# An antibody against the Gp29 protein

A phenylalanine on a loop of the Gp29 protein marks the spot where both chains of this antibody Fv meet their target, amid strands bearing aromatic and charged side chains. All structures and outcomes described here are predictions from a model, and none has been checked by experiment.

Target sequence: MFRVDFIDIGASNKNFSKYIKEINHENLYHAVKPYLQSRNIWFTCRDGEGVVFAGFQTVGKFKVIIEI

Starting antibody: VH: QVQLVQSGAEVKKPGASVKVSCKASGYLRKLAMYNWVRQATGQGLEWMGWILTDPDYLGYAQKFQGRVTMTRNTSISTAYMELSSLRSEDTAVYYCARGDLGINDEAEQYWGQGTTVTVSS VL: QSVLTQPPSVSAAPGQKVTISCSGSSSNIDGYVLSWYQQLPGTAPKLLIYDDDDRASGIPDRFSGSKSGTSATLGITGLQTGDEADYYCGTREPFDPVVDVFGGGTKLTVL

In silico complex, binder last:
């Protein structure tokens, strides 16, 4: 189980955390979608740090915390 | 209320390089994406790549891989695109575009005025 | 790389409705979202529609988008002479390195 800290999500810059069994597009999408209107949500992730996109816009960041 | 101002027109010889700047002003969201798009006279739009303000991530269109370098300086709100090994077919207007979010999470997108690059022998 | 096909031109009278099509293949439109851009003569492009049918900030509701299968449509109602422009569709690939592609563009003439 991983804790994912979402940072500056959307126009209101919302911060929140979700617990995710596996880090993949589907799980990240379901975790963040309630806070975003776009259907074109995609992600990059490098070294446990990532960016949330909605089409041509960055709509936030996230960090993956490895829990033991 | 974001404005993008690009550097002025350039005339270059084949084999040279050009670096176009794009300065953003106004109310700027910390997280943003710059896209670079070019357009030859009488032609359509051609996407070149993107770069983020934070983190420093980027992606280039495959056609330009190895010839294009995109950078940015967040302290002066400026993005840069450099194209090397110029050819006559690189003659075009080069645009920067900055994606942002409006109120209610509506997409906002701002474009610079364009920079004409002419490559001639 | 994806190819998006648009008619080279369309025309309609002021006050009328026009539609502009954007056709792709099952590999570039079906499953991807679409944007529409307006480019007025001598100006930079402007985003009209994103996510197939959502209007960008400040775009009036007489501009609309739709997508079905491998085809997408931009609709413009209440045509004005100021709508005379080039219109481009574009798509984004969601799973590989981000790759955006544009259609060839459509010139709208308002007669």
């Amino acid at each position: 189980m991983f804790r994912v800290d979402f940072i500056d999500i959307g126009a209101s810059n919302k911060n929140f955390s979700k617990y995710i069994k596996e880090i993949n597009h589907e799980n990240l999408y379901h975790a963040v979608k309630p806070y975003l209107q776009s259907r074109n949500i995609w992600f990059t992730c490098r070294d446990g740090e990532g960016v949330v996109f909605a089409g041509f816009q960055t709509v936030g960041k996230f960090k993956v915390i490895i829990e033991i | 209320q974001v404005q993008l101002v690009q550097s002025g027109a350039e005339v270059k010889k084949p084999g040279a390089s050009v670096k176009v700047s794009c300065k953003a002003s106004g109310y700027l969201r910390k997280l943003a994406m710059y896209n670079w798009v070019r357009q030859a006279t009488g032609q359509g739009l051609e996407w070149m790549g993107w770069i983020l303000t934070d983190p420093d991530y980027l992606g280039y269109a495959q056609k330009f891989q190895g010839r294009v370098t995109m950078t940015r300086n967040t302290s002066i709100s400026t993005a840069y695109m450099e194209l090397s090994s110029l050819r006559s077919e690189d003659t075009a207007v080069y645009y920067c575009a900055r994606g942002d979010l409006g109120i209610n999470d509506e997409a906002e997108q701002y474009w610079g005025q364009g920079t004409t690059v002419t490559v001639s022998s | 790389q994806s190819v998006l096909t648009q008619p080279p031109s369309v025309s309609a009278a002021p006050g009328q409705k026009v539609t502009i099509s954007c056709s792709g293949s099952s590999s570039n439109i079906d499953g991807y979202v679409l944007s529409w851009y307006q480019q007025l003569p001598g100006t930079a492009p402007k985003l009209l529609i994103y996510d197939d049918d959502d209007r960008a900030s400040g775009i009036p509701d007489r501009f609309s988008g739709s997508k079905s299968g491998t085809s997408a449509t931009l609709g413009i109602t209440g045509l004005q002479t100021g709508d005379e422009a080039d219109y481009y569709c574009g798509t984004r690939e969601p799973f590989d390195p981000v790759v955006d592609v544009f259609g060839g563009g459509t010139k709208l003439t308002v007669l």

Antibody residues carry H: for the heavy chain or L: for the light chain and are numbered sequentially along each. Target residues have no prefix. Each round mutates the running best and is compared with it.

## The Phe56 loop and its flanking strands

Round 1 introduces L:R92F + L:V98Q into CDR-L3, and the design comes out ahead in the prediction. L:Arg92 lies against Trp42 and Phe56 and hydrogen-bonds to the Gly55 backbone, whereas the phenylalanine rests on Gly55 and Phe56. L:Gln98 gives up the valine's contact with Trp42. An aromatic ring plausibly suits this nonpolar loop, although neither mutation is tested alone. Both are carried forward.

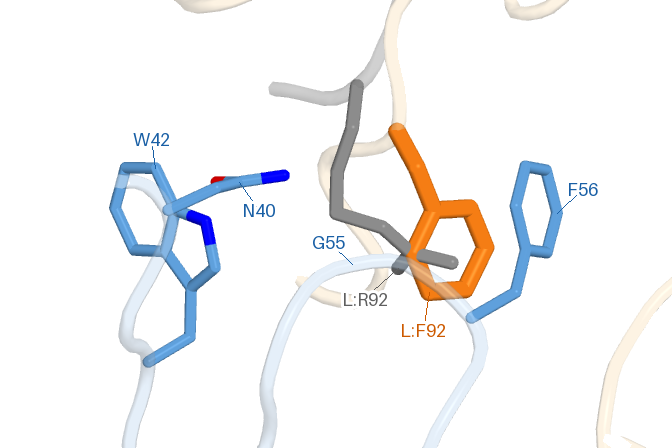
L:R92F beside Trp42, Gly55 and Phe56, with the old side chain gray, the new one orange and target residues blue. These views use one predicted model apiece and draw its polar contacts as dashes; the description keeps to bonds found in a majority of the models.

With H:L31T + L:E93L, round 2 is expected to give a weaker binder. In CDR-H1, the threonine keeps the backbone hydrogen bond to Thr58 and leans on that residue, but lacks the leucine's reach to Gly60 and Lys61. H:Arg29 loses its bond to Thr58, and L:Leu93 drops a faint contact with Trp42. Poorer coverage of the strand may contribute.

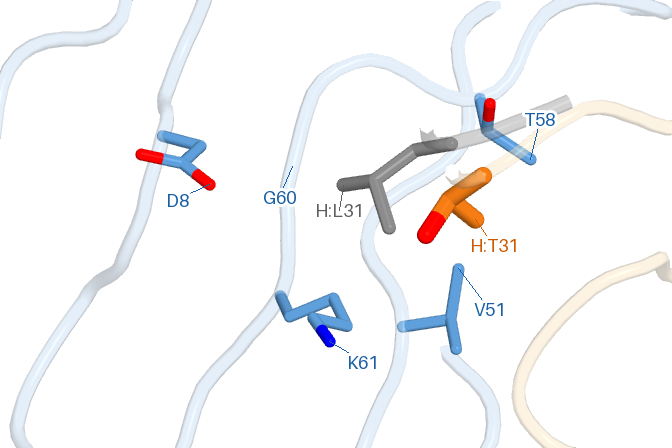
H:L31T near Thr58, Gly60 and Lys61.

Round 3, H:G99S + H:G102A, is far less likely to bind, by the model. These CDR-H3 glycines graze the target, H:Gly99 at Phe56 and Gln57, H:Gly102 at Ala11. The variant cannot be placed reliably, so a need for glycine's small size or flexibility remains an inference.

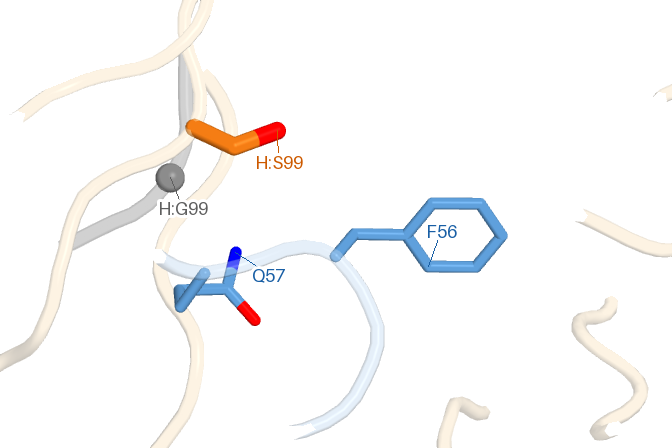
H:G99S next to Phe56 and Gln57.

L:Y32N + L:E93Y comes out about level in the prediction in round 4 and is not kept. L:Asn32 in CDR-L1 now brushes Asn40 and Trp42, while L:Tyr93 loses the glutamate's glancing contact with Trp42. Neither position appears to contribute much at this stage.

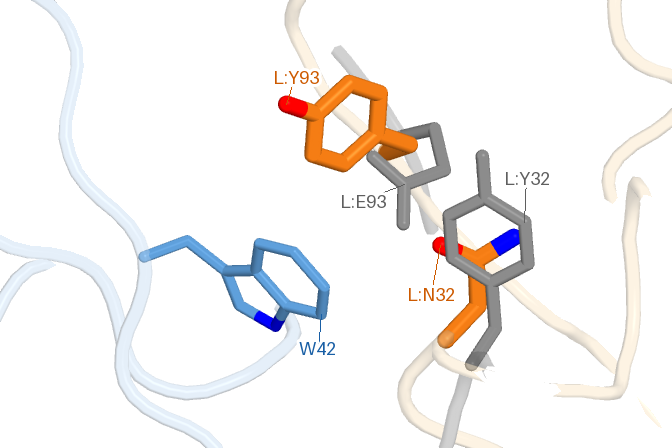
L:Y32N + L:E93Y near Trp42, with the old binder laid onto the new pose.

Round 5 combines H:L31P + H:D54L + H:D105G + L:F92Y and falls far behind in the prediction. No dependable complex emerges. In the running best, these positions supply a backbone bond to Thr58, a salt bridge to Lys61, a bond to the Ala11 backbone and packing against Phe56, respectively. Proline restricts the backbone and leucine cannot pair with a charge, but the loss cannot be assigned to one mutation.

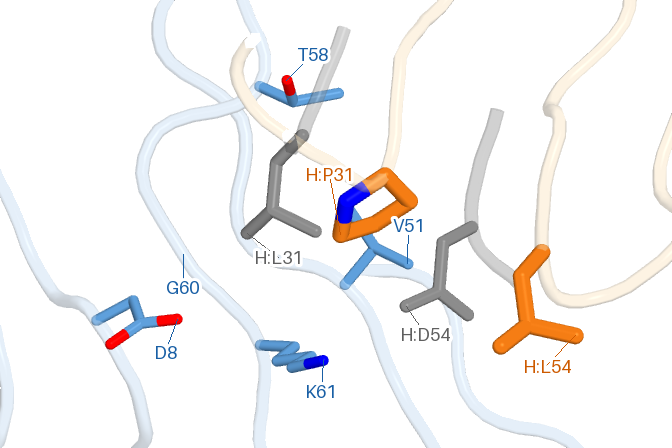
H:L31P + H:D54L with Val51, Thr58, Gly60 and Lys61.

A much weaker binder is expected from round 6, H:R29I + H:N35S + H:D56E + H:N104E, whose placement is also uncertain. Beforehand, H:Arg29 hydrogen-bonds to the backbone of Asp8, Gly10 and Thr58, which an isoleucine side chain cannot do. H:Asn35 sits against Phe56, while H:Asp56 and H:Asn104 make little or no contact. The CDR-H1 mutations are therefore plausible causes, though unproven.

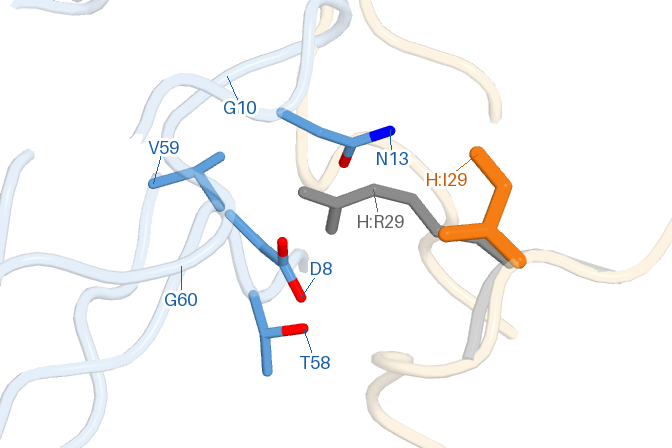
H:R29I near Asp8, Gly10 and Thr58, with the variant laid onto the earlier design's pose.

## The strands around Arg46 and Val51

Round 7 places H:D54G + H:Y57H in CDR-H2 and comes out behind in the prediction. Glycine removes the salt bridge to Lys61. H:Tyr57 covers Thr44, Arg46 and Val51 and bonds to the backbone of Arg46 and Glu49; the smaller histidine hydrogen-bonds to Thr44 and stays against Arg46. Farther away, H:Arg29 lets go of Asp8 and Gly10.

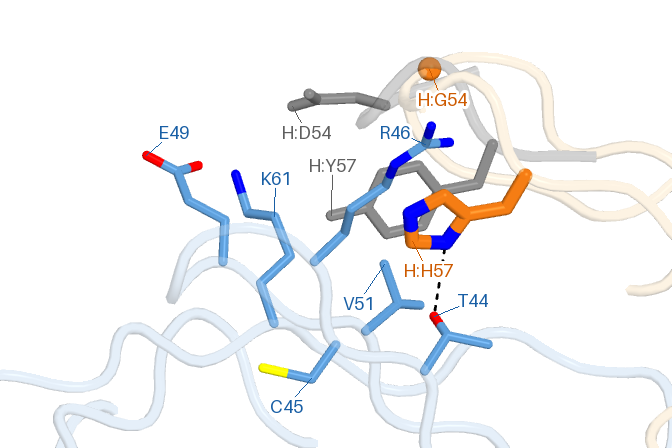
H:Y57H + H:D54G among Thr44, Arg46, Glu49, Val51 and Lys61.

By the model, H:P55L + H:Y57H + H:N104G + L:F95S makes the round 8 design less likely to bind. H:Leu55 meets Val51 as the proline does, H:His57 again bonds to Thr44, and H:Gly104 loses only a marginal contact with Gln37. L:Ser95, however, abandons the phenylalanine's packing against Phe43, Thr44 and Phe53 and forms nothing steady in return. H:Arg29 again releases Asp8 and Gly10.

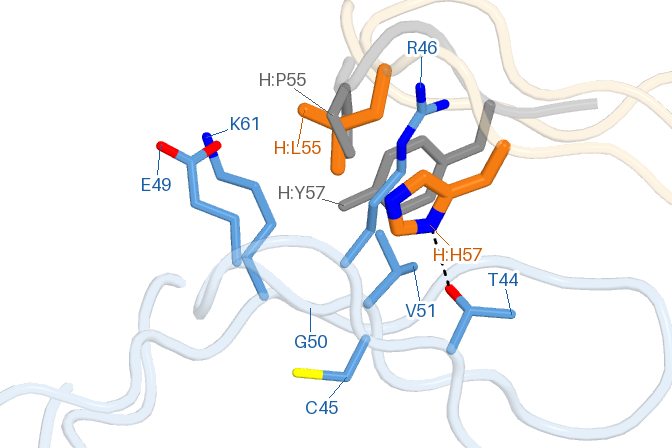
H:Y57H + H:P55L beside Thr44, Cys45, Arg46 and Val51.

Round 9 pairs H:Y57H + L:F95N and is expected to yield a stronger binder, which becomes the running best. The histidine now lies against Arg46 and Glu49, and L:Asn95 trades aromatic packing for a hydrogen bond to the Phe43 backbone. Neighbours join in: the H:Leu58 backbone bonds to Arg46, L:Phe92 reaches Phe53, and L:Pro94 meets Thr44. An amide may satisfy this strand where the shorter serine does not. Since H:Y57H also appears in rounds 7 and 8, its companions seem to matter.

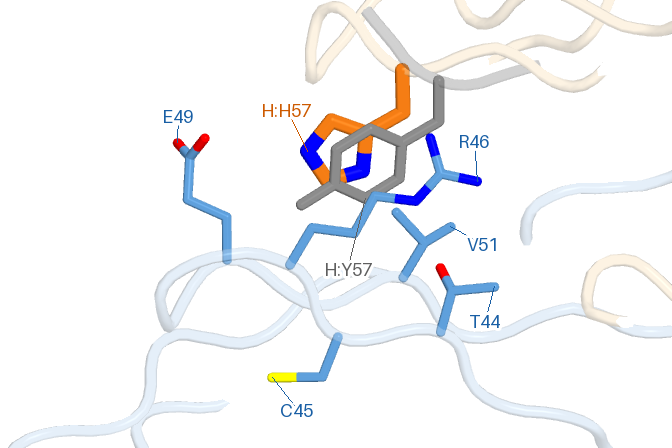
H:Y57H with Thr44, Arg46, Glu49 and Val51.

## The Ala11 loop and the aromatic centre

In round 10, H:G99L + H:D105E lands far behind in the prediction. The leucine presses on Phe56, which the glycine only skims, and the antibody shifts. H:Met33 and H:Trp50 leave Phe53, H:Asn35 leaves Phe56, and H:Glu105 lacks the aspartate's contacts with Ala11 and Gln37. Together with round 3, this suggests little room for a side chain at H:Gly99.

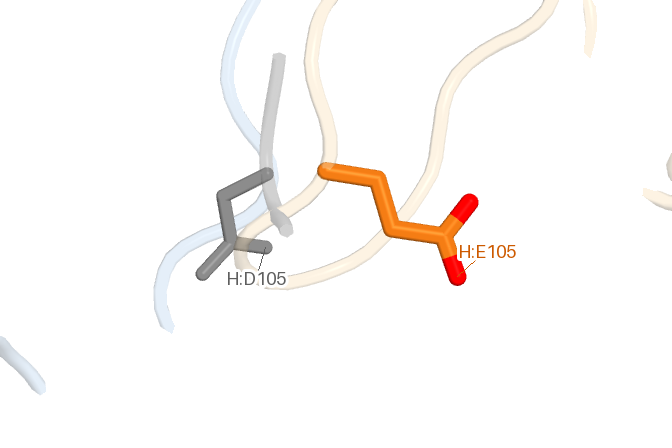
H:D105E, with the old binder laid onto the new pose and no target residue near enough to draw.

Round 11, H:L58T + H:D105E + H:A107S + L:G31A, is more likely to bind, by the model, and all its mutations are kept. H:Glu105 retains the Ala11 backbone bond and Gln37 contact, and its longer chain adds packing against Gly10 and Ala11. H:Thr58 preserves the backbone bond to Arg46, H:Ser107 eases off Gln57, and L:Ala31 loses faint contacts with Asn40 and Trp42. The L:Phe92 backbone gains a bond to Trp42. Credit cannot be divided, but the glutamate's acceptance here points to H:G99L as the likelier problem in round 10.

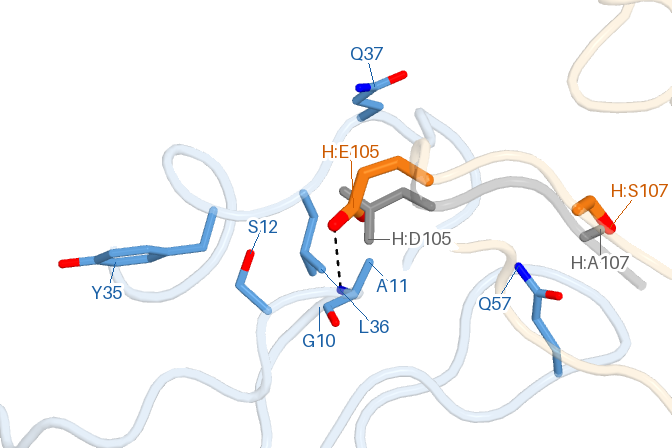
H:D105E + H:A107S near Gly10, Ala11, Gln37 and Gln57.

The prediction puts round 12, H:W50P + H:G102N, far behind. Proline removes the broad CDR-H2 ring that rests on Phe53, while H:Asn102 merely grazes Ala11, like the glycine before it. Contacts with Phe56, Ser38 and Trp42 also lapse, and a new salt bridge from H:Lys30 to Asp8 apparently does not compensate.

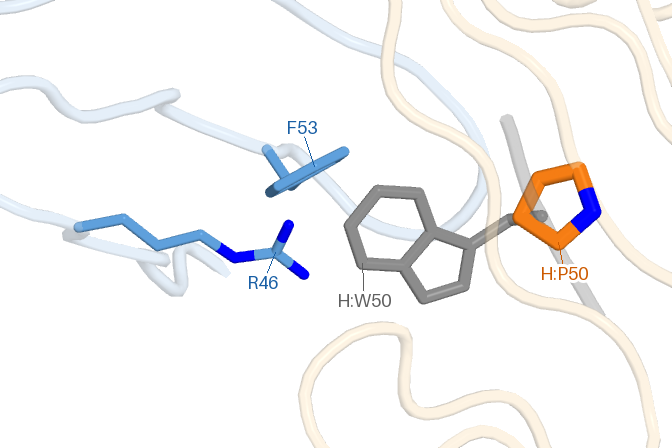
H:W50P beside Arg46 and Phe53.

H:M33W + L:D52E, in round 13, is expected to make a much weaker binder. The tryptophan keeps the methionine's contacts with Phe53 and Phe56 but not Gln57, while H:Trp50 and H:Asn35 lose their hold on those rings. A rigid indole may crowd a space that flexible methionine shares well. In CDR-L2, L:Glu52 loses a slight touch on Arg39.

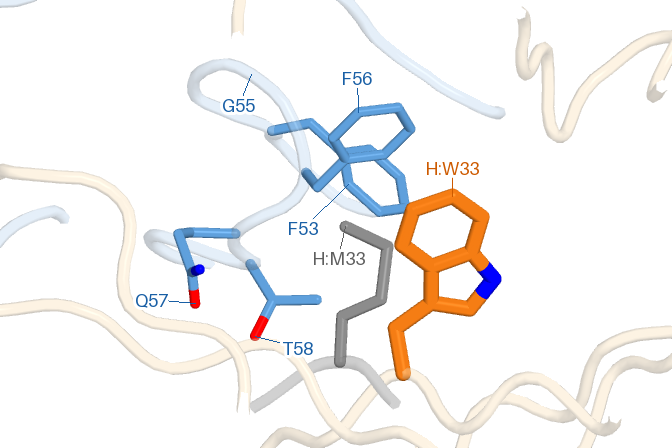
H:M33W among Phe53, Phe56 and Gln57.

## The rim at Asn40 and Ala11

Round 14 brings H:D54G + H:G102D + L:V33Y + L:E93D, and binding is far less likely, by the model. The mutations remove the partner of Lys61, put a charge near Ala11, enlarge the residue against Asn40 and shorten the one against Trp42. Without a trustworthy structure, their effects cannot be separated.

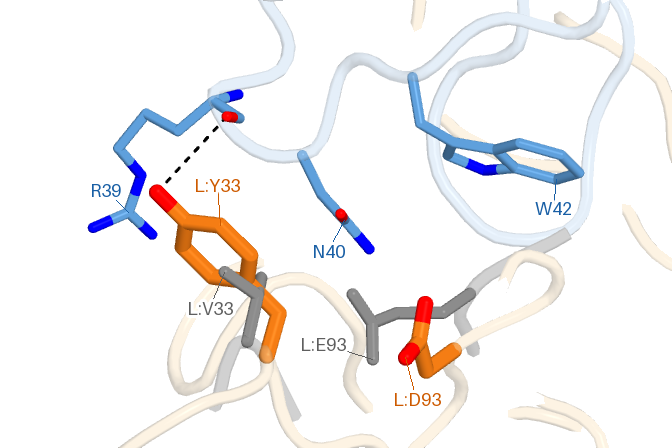
L:V33Y + L:E93D near Arg39, Asn40 and Trp42.

With H:I103V + H:N104Y, round 15 comes out far behind in the prediction. Old and new residues alike only skim Ala11 and Gln37, respectively, so the contacts do not explain the result.

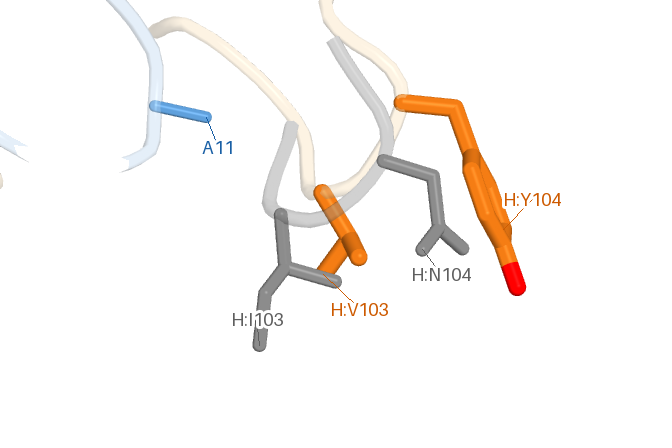
H:N104Y + H:I103V near Ala11.

Round 16 tries H:L101S + H:S107A, and a much weaker binder is expected. H:Leu101 spans Gly10, Ala11, Gln57 and Val59, whereas the small, polar serine hardly reaches the strand. H:Arg29 also loses its bonds to Gly10 and Thr58. H:Ala107 restores the starting residue and still brushes Gln57, making the missing leucine the more probable cause.

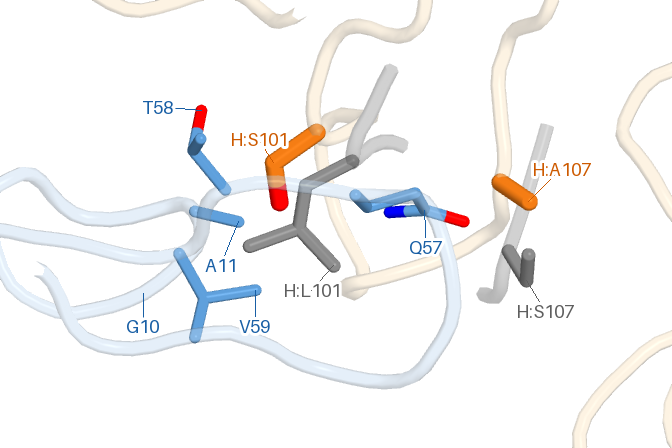
H:L101S + H:S107A with Gly10, Ala11, Gln57 and Val59.

## The interface as a whole

The round 11 design is the best overall and comes out far ahead of the start in the prediction. It carries H:Y57H + H:L58T + H:D105E + H:A107S + L:G31A + L:R92F + L:F95N + L:V98Q, and its interface is modelled with confidence.

Final antibody: VH: QVQLVQSGAEVKKPGASVKVSCKASGYLRKLAMYNWVRQATGQGLEWMGWILTDPDHTGYAQKFQGRVTMTRNTSISTAYMELSSLRSEDTAVYYCARGDLGINEESEQYWGQGTTVTVSS VL: QSVLTQPPSVSAAPGQKVTISCSGSSSNIDAYVLSWYQQLPGTAPKLLIYDDDDRASGIPDRFSGSKSGTSATLGITGLQTGDEADYYCGTFEPNDPQVDVFGGGTKLTVL

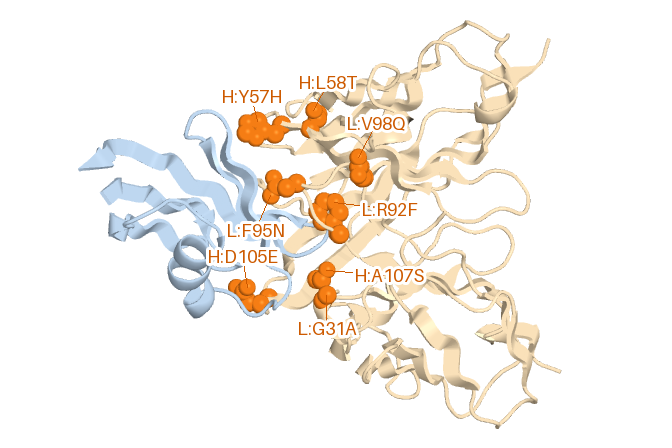
The final complex, with the target pale blue, the binder pale orange and side chains that differ from the start as orange spheres.

The predictions favor a close, largely nonpolar fit around Phe53 and Phe56, built from flexible H:Met33 and aromatic H:Trp50 and L:Phe92. Aliphatic H:Leu31 and H:Leu101 cover the adjoining strand. Around this centre, they favor polar side chains that reach the target's backbone: H:Arg29 at Gly10 and Thr58, H:Glu105 at Ala11, and L:Asn95 at Phe43. Acidic H:Asp54 and L:Asp53 pair with Lys61 and Arg39, while H:His57 lies against Arg46 and Glu49.

Because the mutations come in groups, advice on single positions is provisional. The predictions argue against replacing H:Gly99 or H:Gly102, enlarging H:Met33, shrinking H:Trp50 or H:Leu101, and removing the charged groups of H:Arg29 or H:Asp54. They also favor leaving H:Ile103 and H:Asn104 alone, however little these residues touch the target.